# Edits to a Two-Helix Contact Surface on an XRE Family Transcriptional Regulator

The target is an XRE family transcriptional regulator from Actinomycetota, and the sequence shown may be only one domain of it. Regulators of this family typically bind DNA through a helix-turn-helix fold.

Target sequence: MKRKVDYRWRLREIMAQHGMFRTNDLTPHLVERGINLSSSQIHRLVTGTPERLSLPVPTALCDIFDLTPADLIVTTAEKVARKTATGHGHQVVDLAETRPTRARERIGGMPRTSGSRP

The binder is a 71-residue minibinder.

Starting binder sequence: NDENESVREVLEEIEQILKYIISLLRRIRRTGSRRIIRRAIRKIRRALPHLIRALRRLIRKLANGETLEQQ

Predicted complex (target, then binder):
């Protein structure tokens, strides 16, 4: 694996910042924007980490909370330690020499970049 | 709306309010900025009524015989 990418879904955090602590607090705002989801779909959207979304959904969320997509989905990307041979023990728990790339314009909720304890 | 809400959903709401408040307390602890501290305290004060209302709904549901397992 040459590059490790991941993401964090910030919807519930953002909802809390707007006083929306119940998952169904989101429902009328989505309905207003033509998004009709069941209670269970909203619960999964809020409490889970979606892997597939139709684009109208994150579009509506950005309008509800006055966000960009980057505020909602915080991405990370790391180089996995360069290995030419399988079986090198460079992977302990954390790859100390890898550094997350910096986003030039927004610093989302980046994972902790420290944590190397050589 | 109490009738559309399960005990589990109220407990999830309470958990989210508490997590939010805890995150704000952690921010206060880590910063030397008086501006950041004041803003965090204001946000905690706004969250507390939500917590109290959720607890009251939980108590009412339990008094009505609802349980986590029923819903």
């Amino acid at each position: 694996m040459k590059r490790k990418v991941d993401y964090r879904w910030r919807l519930r955090e953002i909802m809390a910042q707007h006083g929306m602590f119940r998952t169904n607090d989101l429902t009328p705002h989505l309905v207003e924007r033509g998004i009709n989801l069941s209670s269970s779909q909203i619960h999964r959207l809020v409490t889970g980490t979606p892997e597939r979304l139709s684009l109208p959904v994150p579009t509506a969320l950005c309008d509800i909370f006055d966000l960009t997509p980057a505020d909602l989905i915080v991405t990370t990307a790391e180089k996995v330690a360069r290995k030419t041979a399988t079986g090198h023990g460079h992977q302990v728990v954390d790859l100390a020499e890898t550094r997350p790339t910096r986003a030039r314009e927004r610093i989302g909720g980046m994972p902790r970049t420290s944590g190397s304890r050589p | 709306n109490d009738e559309n809400e399960s005990v589990r959903e109220v407990l999830e709401e309470i958990e989210q309010i508490l997590k939010y408040i805890i995150s704000l307390l952690r921010r206060i602890r880590r910063t030397g900025s008086r501006r950041i501290i004041r803003r965090a305290i204001r946000k905690i004060r706004r969250a507390l009524p939500h917590l109290i209302r959720a607890l009251r709904r939980l108590i009412r549901k339990l008094a009505n015989g609802e349980t986590l397992e029923q819903q």

Every effect described here rests on an interface score from a structure prediction model, so poses and outcomes alike are computed, not measured.

The site combines a target helix, carrying Arg12, Ala16 and Gln17, with the loop after it, where Phe21 and Arg22 sit. His43 lies on another target helix nearby. Much of the surface is therefore positive or polar, with one exposed aromatic ring.

The binder covers it mainly with its first helix. Binder Gln16 lies against target Arg12, binder Ile17 against target Phe21, and binder Tyr20 against target Ala16, Gln17 and Phe21. Binder Glu13 rests on target Phe21 and Arg22, while binder Glu12 hydrogen-bonds to target His43. In the loop before that helix, binder Glu5 forms a salt bridge with target Arg22. The second helix adds binder His50 against target Phe21, and binder Arg57 sits close to target Arg22, a pairing of like charges.

## Glu12→Phe

For the Glu12→Phe variant, the interface with the target is predicted to bind worse, so the starting design remains the running best. Glu12, on the first helix, hydrogen-bonds to the target's His43. Phe12 has no reliably modelled position. The likely cost is polarity: a phenyl ring cannot replace the carboxylate's hydrogen bond.

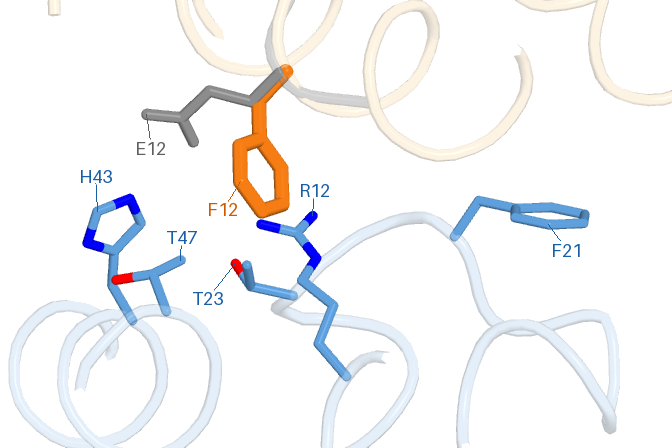
Glu12→Phe, with the old side chain in gray, the new one in orange and the target's Arg12, Phe21, Thr23, His43 and Thr47 in blue. Throughout, dashed lines are the polar contacts of just the one model drawn; the text follows the consensus of the predictions, so the two can differ.

## Gln16→Gly

The sequence containing Gln16→Gly is predicted to bind the target much more loosely, and the edit is dropped. Gln16 faces the target from the middle of the first helix and lies along the target's Arg12. Glycine has no side chain to cover that arginine, and it also tends to loosen a helix. Either could contribute, and the model gives no dependable placement to separate them.

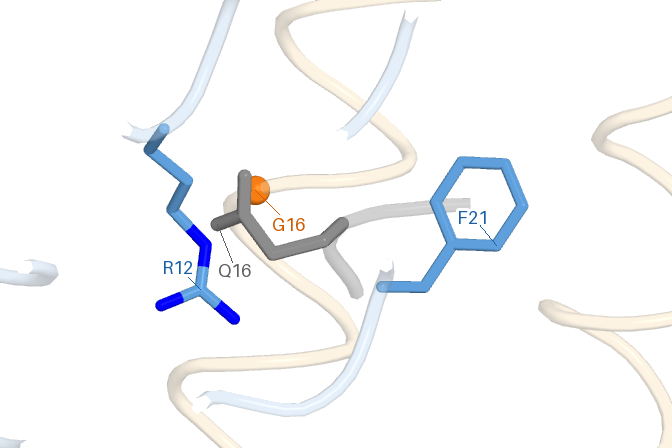
Gln16→Gly, shown with the target's Arg12 and Phe21.

## Tyr20→Lys

In this model, Tyr20→Lys renders the binder far less sticky toward the target, and Tyr20 stays. One turn along from position 16, the tyrosine ring touches the target's Ala16, Gln17 and Phe21. The lysine's placement is uncertain. A plausible reading is that a flexible charged chain is a poor substitute for an aromatic ring beside alanine and phenylalanine.

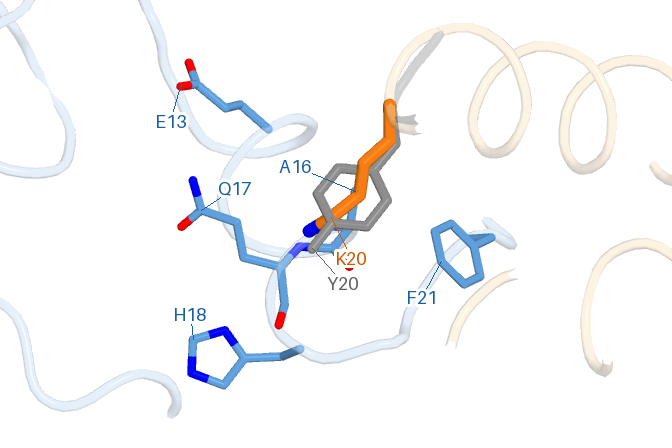
Tyr20→Lys laid onto the earlier design's pose, with the target's Glu13, Ala16, Gln17, His18 and Phe21.

## Gln16→Trp

With Gln16→Trp, the binder is predicted to bind the target much more tightly, and this mutant becomes the running best. Where Gln16 met only the target's Arg12, Trp16 covers both Arg12 and Glu13 of the target. The pose shifts, and binder Arg57 now packs against target Arg22. The gain probably reflects the indole's larger surface, which can lie over the long arginine side chain.

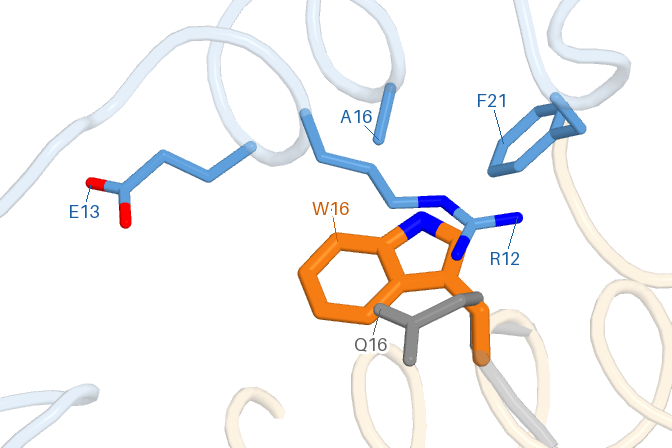
Gln16→Trp, with the old binder laid onto the new pose and the target's Arg12, Glu13, Ala16 and Phe21.

## Glu13→Tyr

Under the Glu13→Tyr variant, interaction with the target is predicted to be strongly disfavoured, and the edit is not kept. Glu13 sits on the contact face of the first helix, against the target's Phe21 and Arg22. Tyr13 could in principle meet the phenylalanine, but its position is not modelled with confidence. Losing a negative charge beside an arginine is the likeliest problem.

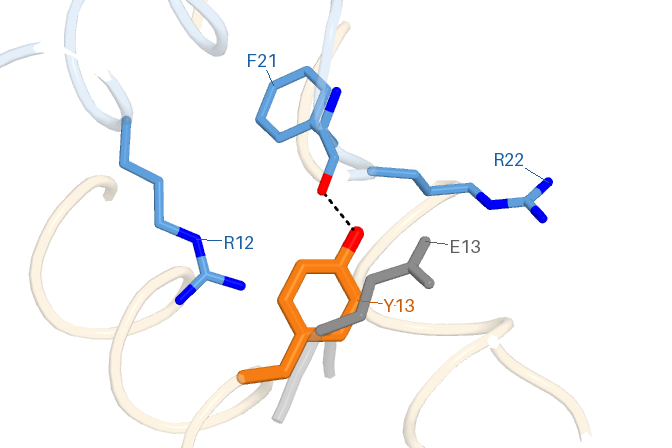
Glu13→Tyr, shown with the target's Arg12, Phe21 and Arg22.

## Glu13→Met

Affinity annotation (Glu13→Met): a large predicted decline from the running best, which stays unchanged. Met13 leaves the target's Phe21 and Arg22 and packs on the target's Arg12 instead, in a different overall pose. Methionine is flexible and similar in length to glutamate, so size alone is an unlikely culprit. The missing negative charge again seems the simpler inference.

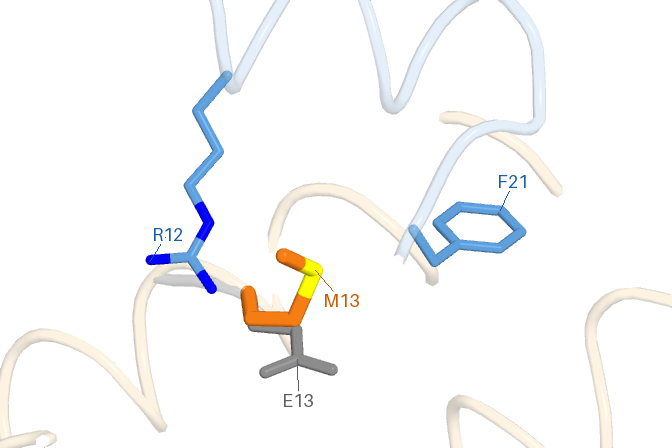
Glu13→Met, with the old binder laid onto the new pose and the target's Arg12 and Phe21.

## Ser6→Thr + Lys43→Arg

For the Ser6→Thr + Lys43→Arg variant, the interface with the target is predicted to bind better, and both edits are carried forward. Residue 6 lies in the loop before the first helix and has no steady target contact as either serine or threonine. On the second helix, Lys43 also lacks a steady contact, whereas Arg43 packs on the target's Gln17. That new contact may help, since arginine keeps the positive charge and adds a broad, flat end group. Because the edits came together, the gain cannot be assigned to either one.

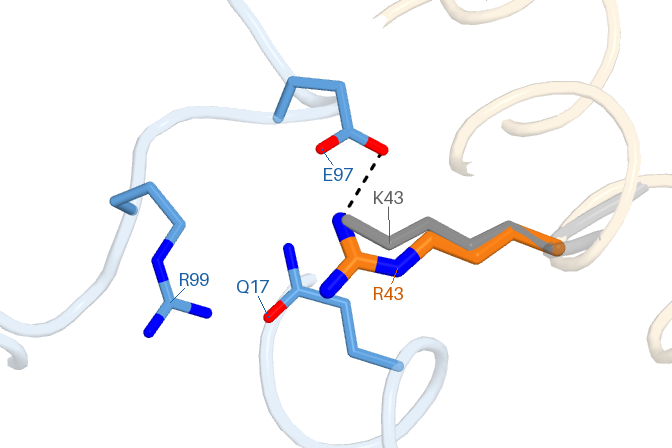
Lys43→Arg, with the old binder laid onto the new pose and the target's Gln17, Glu97 and Arg99.

## Ala40→Pro

The sequence containing Ala40→Pro is predicted to bind the target much more loosely, so Ala40 is retained. This second-helix residue makes no steady contact with the target, which means no lost contact of its own explains the drop. The probable cause is internal: proline within a helix disrupts it, and this helix has to present Arg43 and His50 to the target.

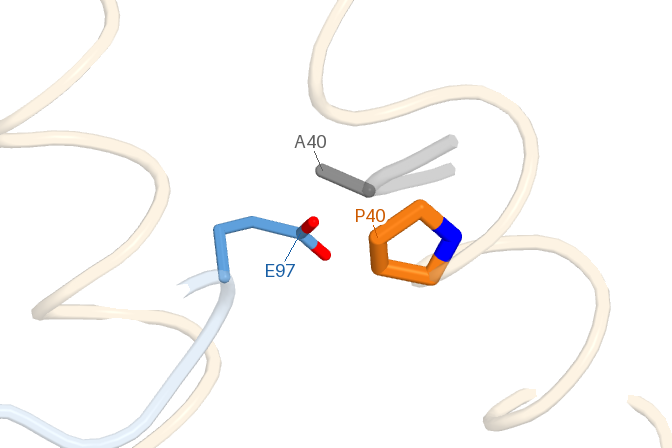
Ala40→Pro laid onto the earlier design's pose, with the target's Glu97.

## Glu13→Asp

In this model, Glu13→Asp renders the binder about as sticky toward the target as before, and the running best keeps Glu13. The shorter Asp13 gives up the contacts with the target's Phe21 and Arg22 but forms a salt bridge with the target's Arg12. Binder Trp16 also gains contact with target Ala16. The retained negative charge, with an arginine still in reach, may be why this swap costs little.

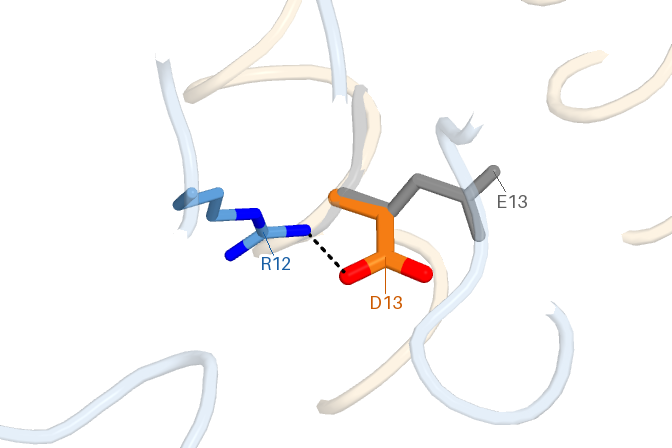
Glu13→Asp, with the old binder laid onto the new pose and the target's Arg12.

## Arg43→Val

With Arg43→Val, the binder is predicted to bind the target much less tightly, and Arg43 remains. Val43 still packs on the target's Gln17, so that contact alone does not account for the arginine's value. Elsewhere the interface rearranges. Binder Trp16 gains target Ala16 and binder Tyr20 gains target Glu13, but Tyr20 loses target Phe21, binder Glu13 loses target Arg22, and binder Glu12 loses its hydrogen bond to target His43. Valine is shorter and uncharged, which may be what this position tolerates poorly.

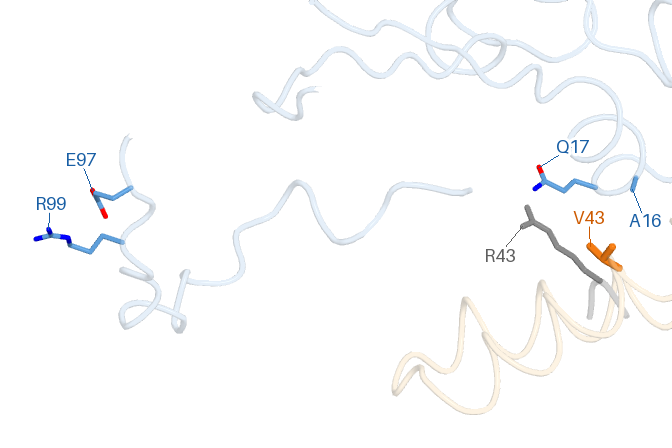
Arg43→Val, shown with the target's Ala16, Gln17, Glu97 and Arg99.

## Lys19→Glu

Under the Lys19→Glu variant, interaction with the target is predicted to be favoured, and the edit joins the running best. Lys19, on the first helix, had no steady target contact; Glu19 forms a salt bridge with the target's Arg12. Opposite charges now meet where the binder previously offered a positive one, which is the likely benefit.

The pose shifts too. Binder Trp16 gains the target's Met15, Arg22 and Thr23. In exchange, binder Glu12 loses its hydrogen bond to target His43, and binder Arg46 loses its contact with target His18 and its side-chain hydrogen bond to the backbone of target Gln17. The predicted gain comes despite those losses.

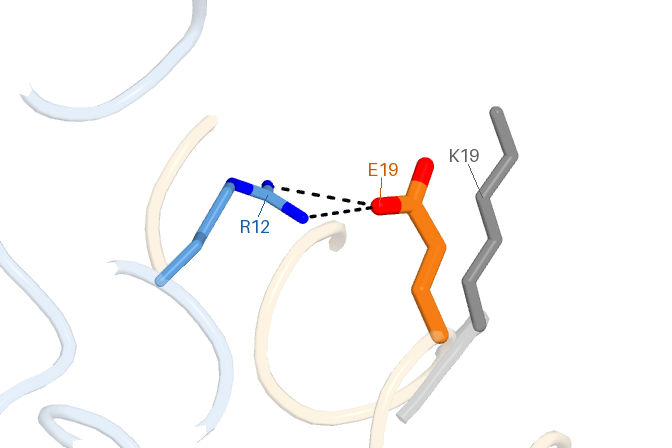
Lys19→Glu, shown with the target's Arg12.

## Ile17→Glu

Affinity annotation (Ile17→Glu): a large predicted decline from the running best, and Ile17 is kept. Ile17 packs against the target's Phe21 from the first helix. Glu17 has no trustworthy modelled position. Here a negative charge replaces a greasy side chain facing an aromatic ring, a mismatch in polarity that probably explains the loss.

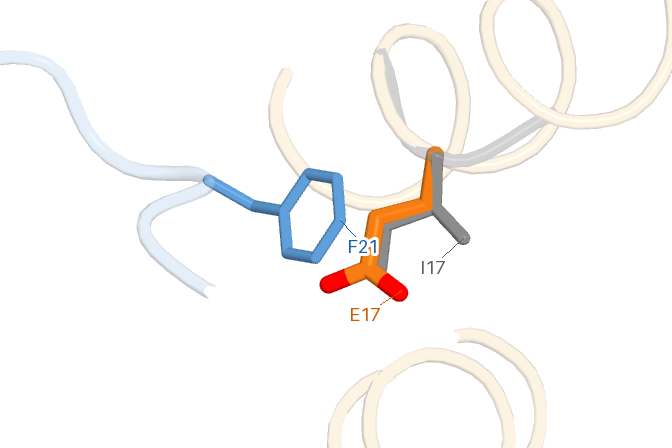
Ile17→Glu laid onto the earlier design's pose, with the target's Phe21.

## Gln70→Ser

For the Gln70→Ser variant, the interface with the target is predicted to bind no differently, and the running best stands. Residue 70 is in the loop at the binder's C-terminal end and has no steady target contact with either side chain. Exchanging one small polar group for another, away from the interface, would be expected to matter little.

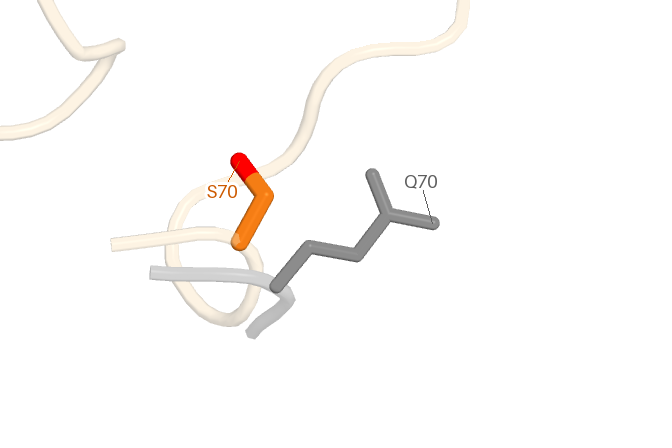
Gln70→Ser, with the old binder laid onto the new pose and no target residue close enough to be drawn.

## Glu13→Trp + Trp16→Asp

The sequence containing Glu13→Trp + Trp16→Asp is predicted to bind the target much more loosely, and neither edit is carried forward. The pair puts an aromatic ring at 13 and an acid at 16, the reverse of the running best. There, binder Glu13 meets the target's Phe21 and Arg22, while binder Trp16 spans the target's Arg12, Met15, Phe21, Arg22, Thr23 and Val46. Neither new side chain is placed with confidence. Aspartate is too small to replace the indole's broad coverage, but how much of the loss belongs to each edit is unresolved.

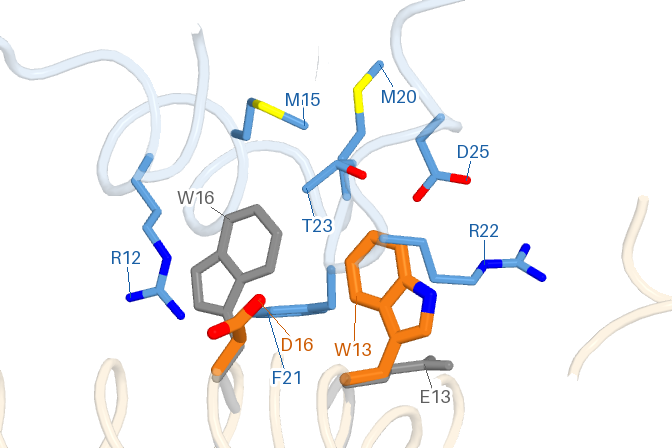
Glu13→Trp + Trp16→Asp laid onto the earlier design's pose, with the target's Arg12, Met15, Met20, Phe21, Arg22, Thr23 and Asp25.

## Ile17→Met + Arg57→His

In this model, Ile17→Met + Arg57→His renders the binder far less sticky toward the target, so both original residues stay. Met17 still packs on the target's Phe21. On the second helix, His57 has no steady contact, whereas Arg57 sat near the target's like-charged Arg22. Removing that apparent clash of charges might have been expected to help. The contacts do not explain the size of the drop, and the edits cannot be separated.

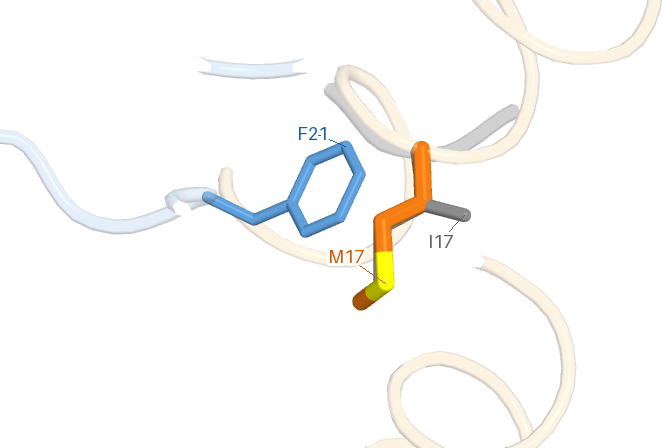
Ile17→Met, shown with the target's Phe21.

## Glu13→Gly

With Glu13→Gly, the binder is predicted to bind the target much less tightly, and Glu13 is retained. Gly13 only grazes the target's Phe21 and no longer reaches the target's Arg22. The pose shifts, and the side chain of binder His50 gains a hydrogen bond to the backbone of target Gly19, evidently without making up the difference. The loss of both side chain and charge is the likely reason.

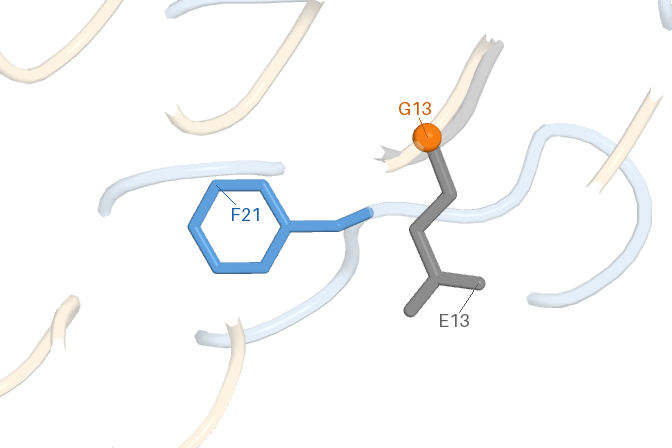
Glu13→Gly, with the old binder laid onto the new pose and the target's Phe21.

## Glu12→Val

Under the Glu12→Val variant, interaction with the target is predicted to be disfavoured, and Glu12 remains. In the running best's pose, Glu12 makes only marginal contact with the target's His43; Val12 makes no steady contact at all. Binder Trp16, one turn away, also loses target Thr23. An uncharged, nonpolar side chain seems a poor match beside a polar histidine, though the contact at stake is small.

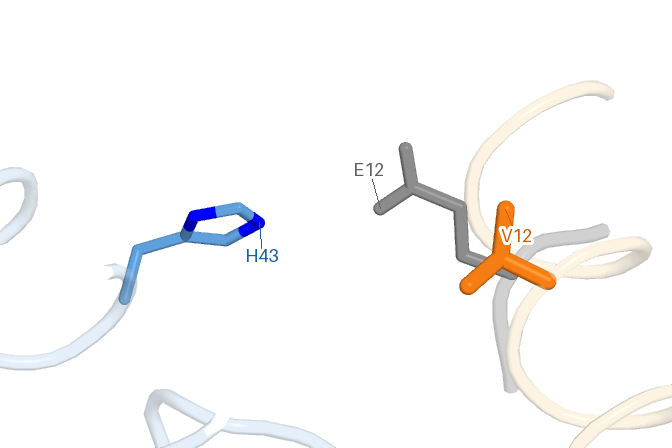
Glu12→Val, shown with the target's His43.

## Lys19-derived Glu19→Leu + Tyr20→Pro

Affinity annotation (Glu19→Leu + Tyr20→Pro): a large predicted decline from the running best, and both edits are discarded. Leu19 cannot form the salt bridge that Glu19 makes with the target's Arg12. Pro20 removes the ring that touches the target's Ala16, Gln17 and Phe21, and proline is also likely to disturb the helix. Neither residue is confidently placed, and the two effects cannot be told apart.

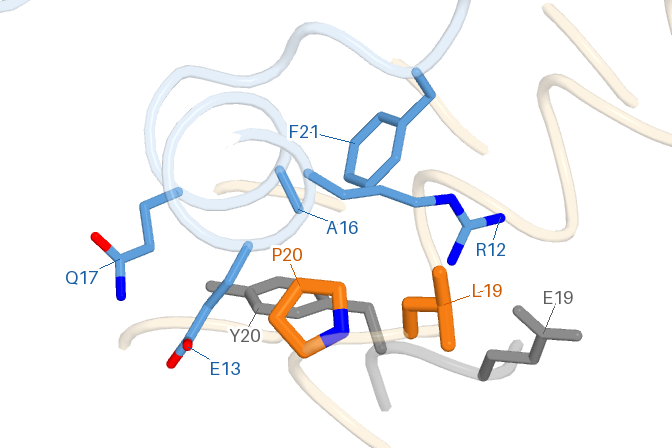
Glu19→Leu + Tyr20→Pro laid onto the earlier design's pose, with the target's Arg12, Glu13, Ala16, Gln17 and Phe21.

## The best design overall

The best design carries Ser6→Thr, Gln16→Trp, Lys19→Glu and Lys43→Arg, and is predicted to bind far better than the starting design. Its interface is modelled with confidence, although whether it binds in reality is unknown.

Final binder sequence: NDENETVREVLEEIEWILEYIISLLRRIRRTGSRRIIRRAIRRIRRALPHLIRALRRLIRKLANGETLEQQ

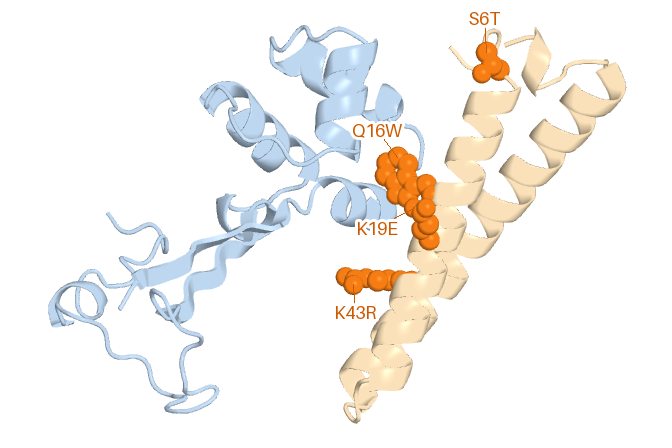
The whole final complex, with the target in pale blue, the binder in pale orange and the side chains that differ from the start as orange spheres.

## What this target wants from a binder

The predictions favor a first helix that sets aromatic and greasy side chains among well-placed acids. Position 16 wants a large aromatic: tryptophan beats glutamine by a wide margin, and glycine is costly. Position 20 wants its tyrosine rather than lysine. Position 17 favors isoleucine against the target's Phe21 and rejects glutamate; methionine was tried only alongside a change at 57, so it remains an open question.

Position 13 wants an acid. Aspartate performs about as well as glutamate, while tyrosine, methionine and glycine each bring a large predicted loss. At position 19, glutamate is favored over lysine, consistent with its salt bridge to the target's Arg12. Position 12 prefers glutamate to phenylalanine or valine, though its hydrogen bond to the target's His43 is not essential, since the design improved after losing it.

On the second helix, position 43 favors arginine over valine. Its advantage over lysine is less certain, because that edit arrived with Ser6→Thr. Binder Asp2 and Glu5 form salt bridges with the target's Arg22, and binder Arg27 forms one with the target's Glu13; these look sensible to preserve but were never tested.

What to avoid follows from the same pattern: a charge facing the target's Phe21 from position 17 or 20, loss of the acid at 13, and proline within the helices. That last warning is clearest at position 40, where proline was tested alone.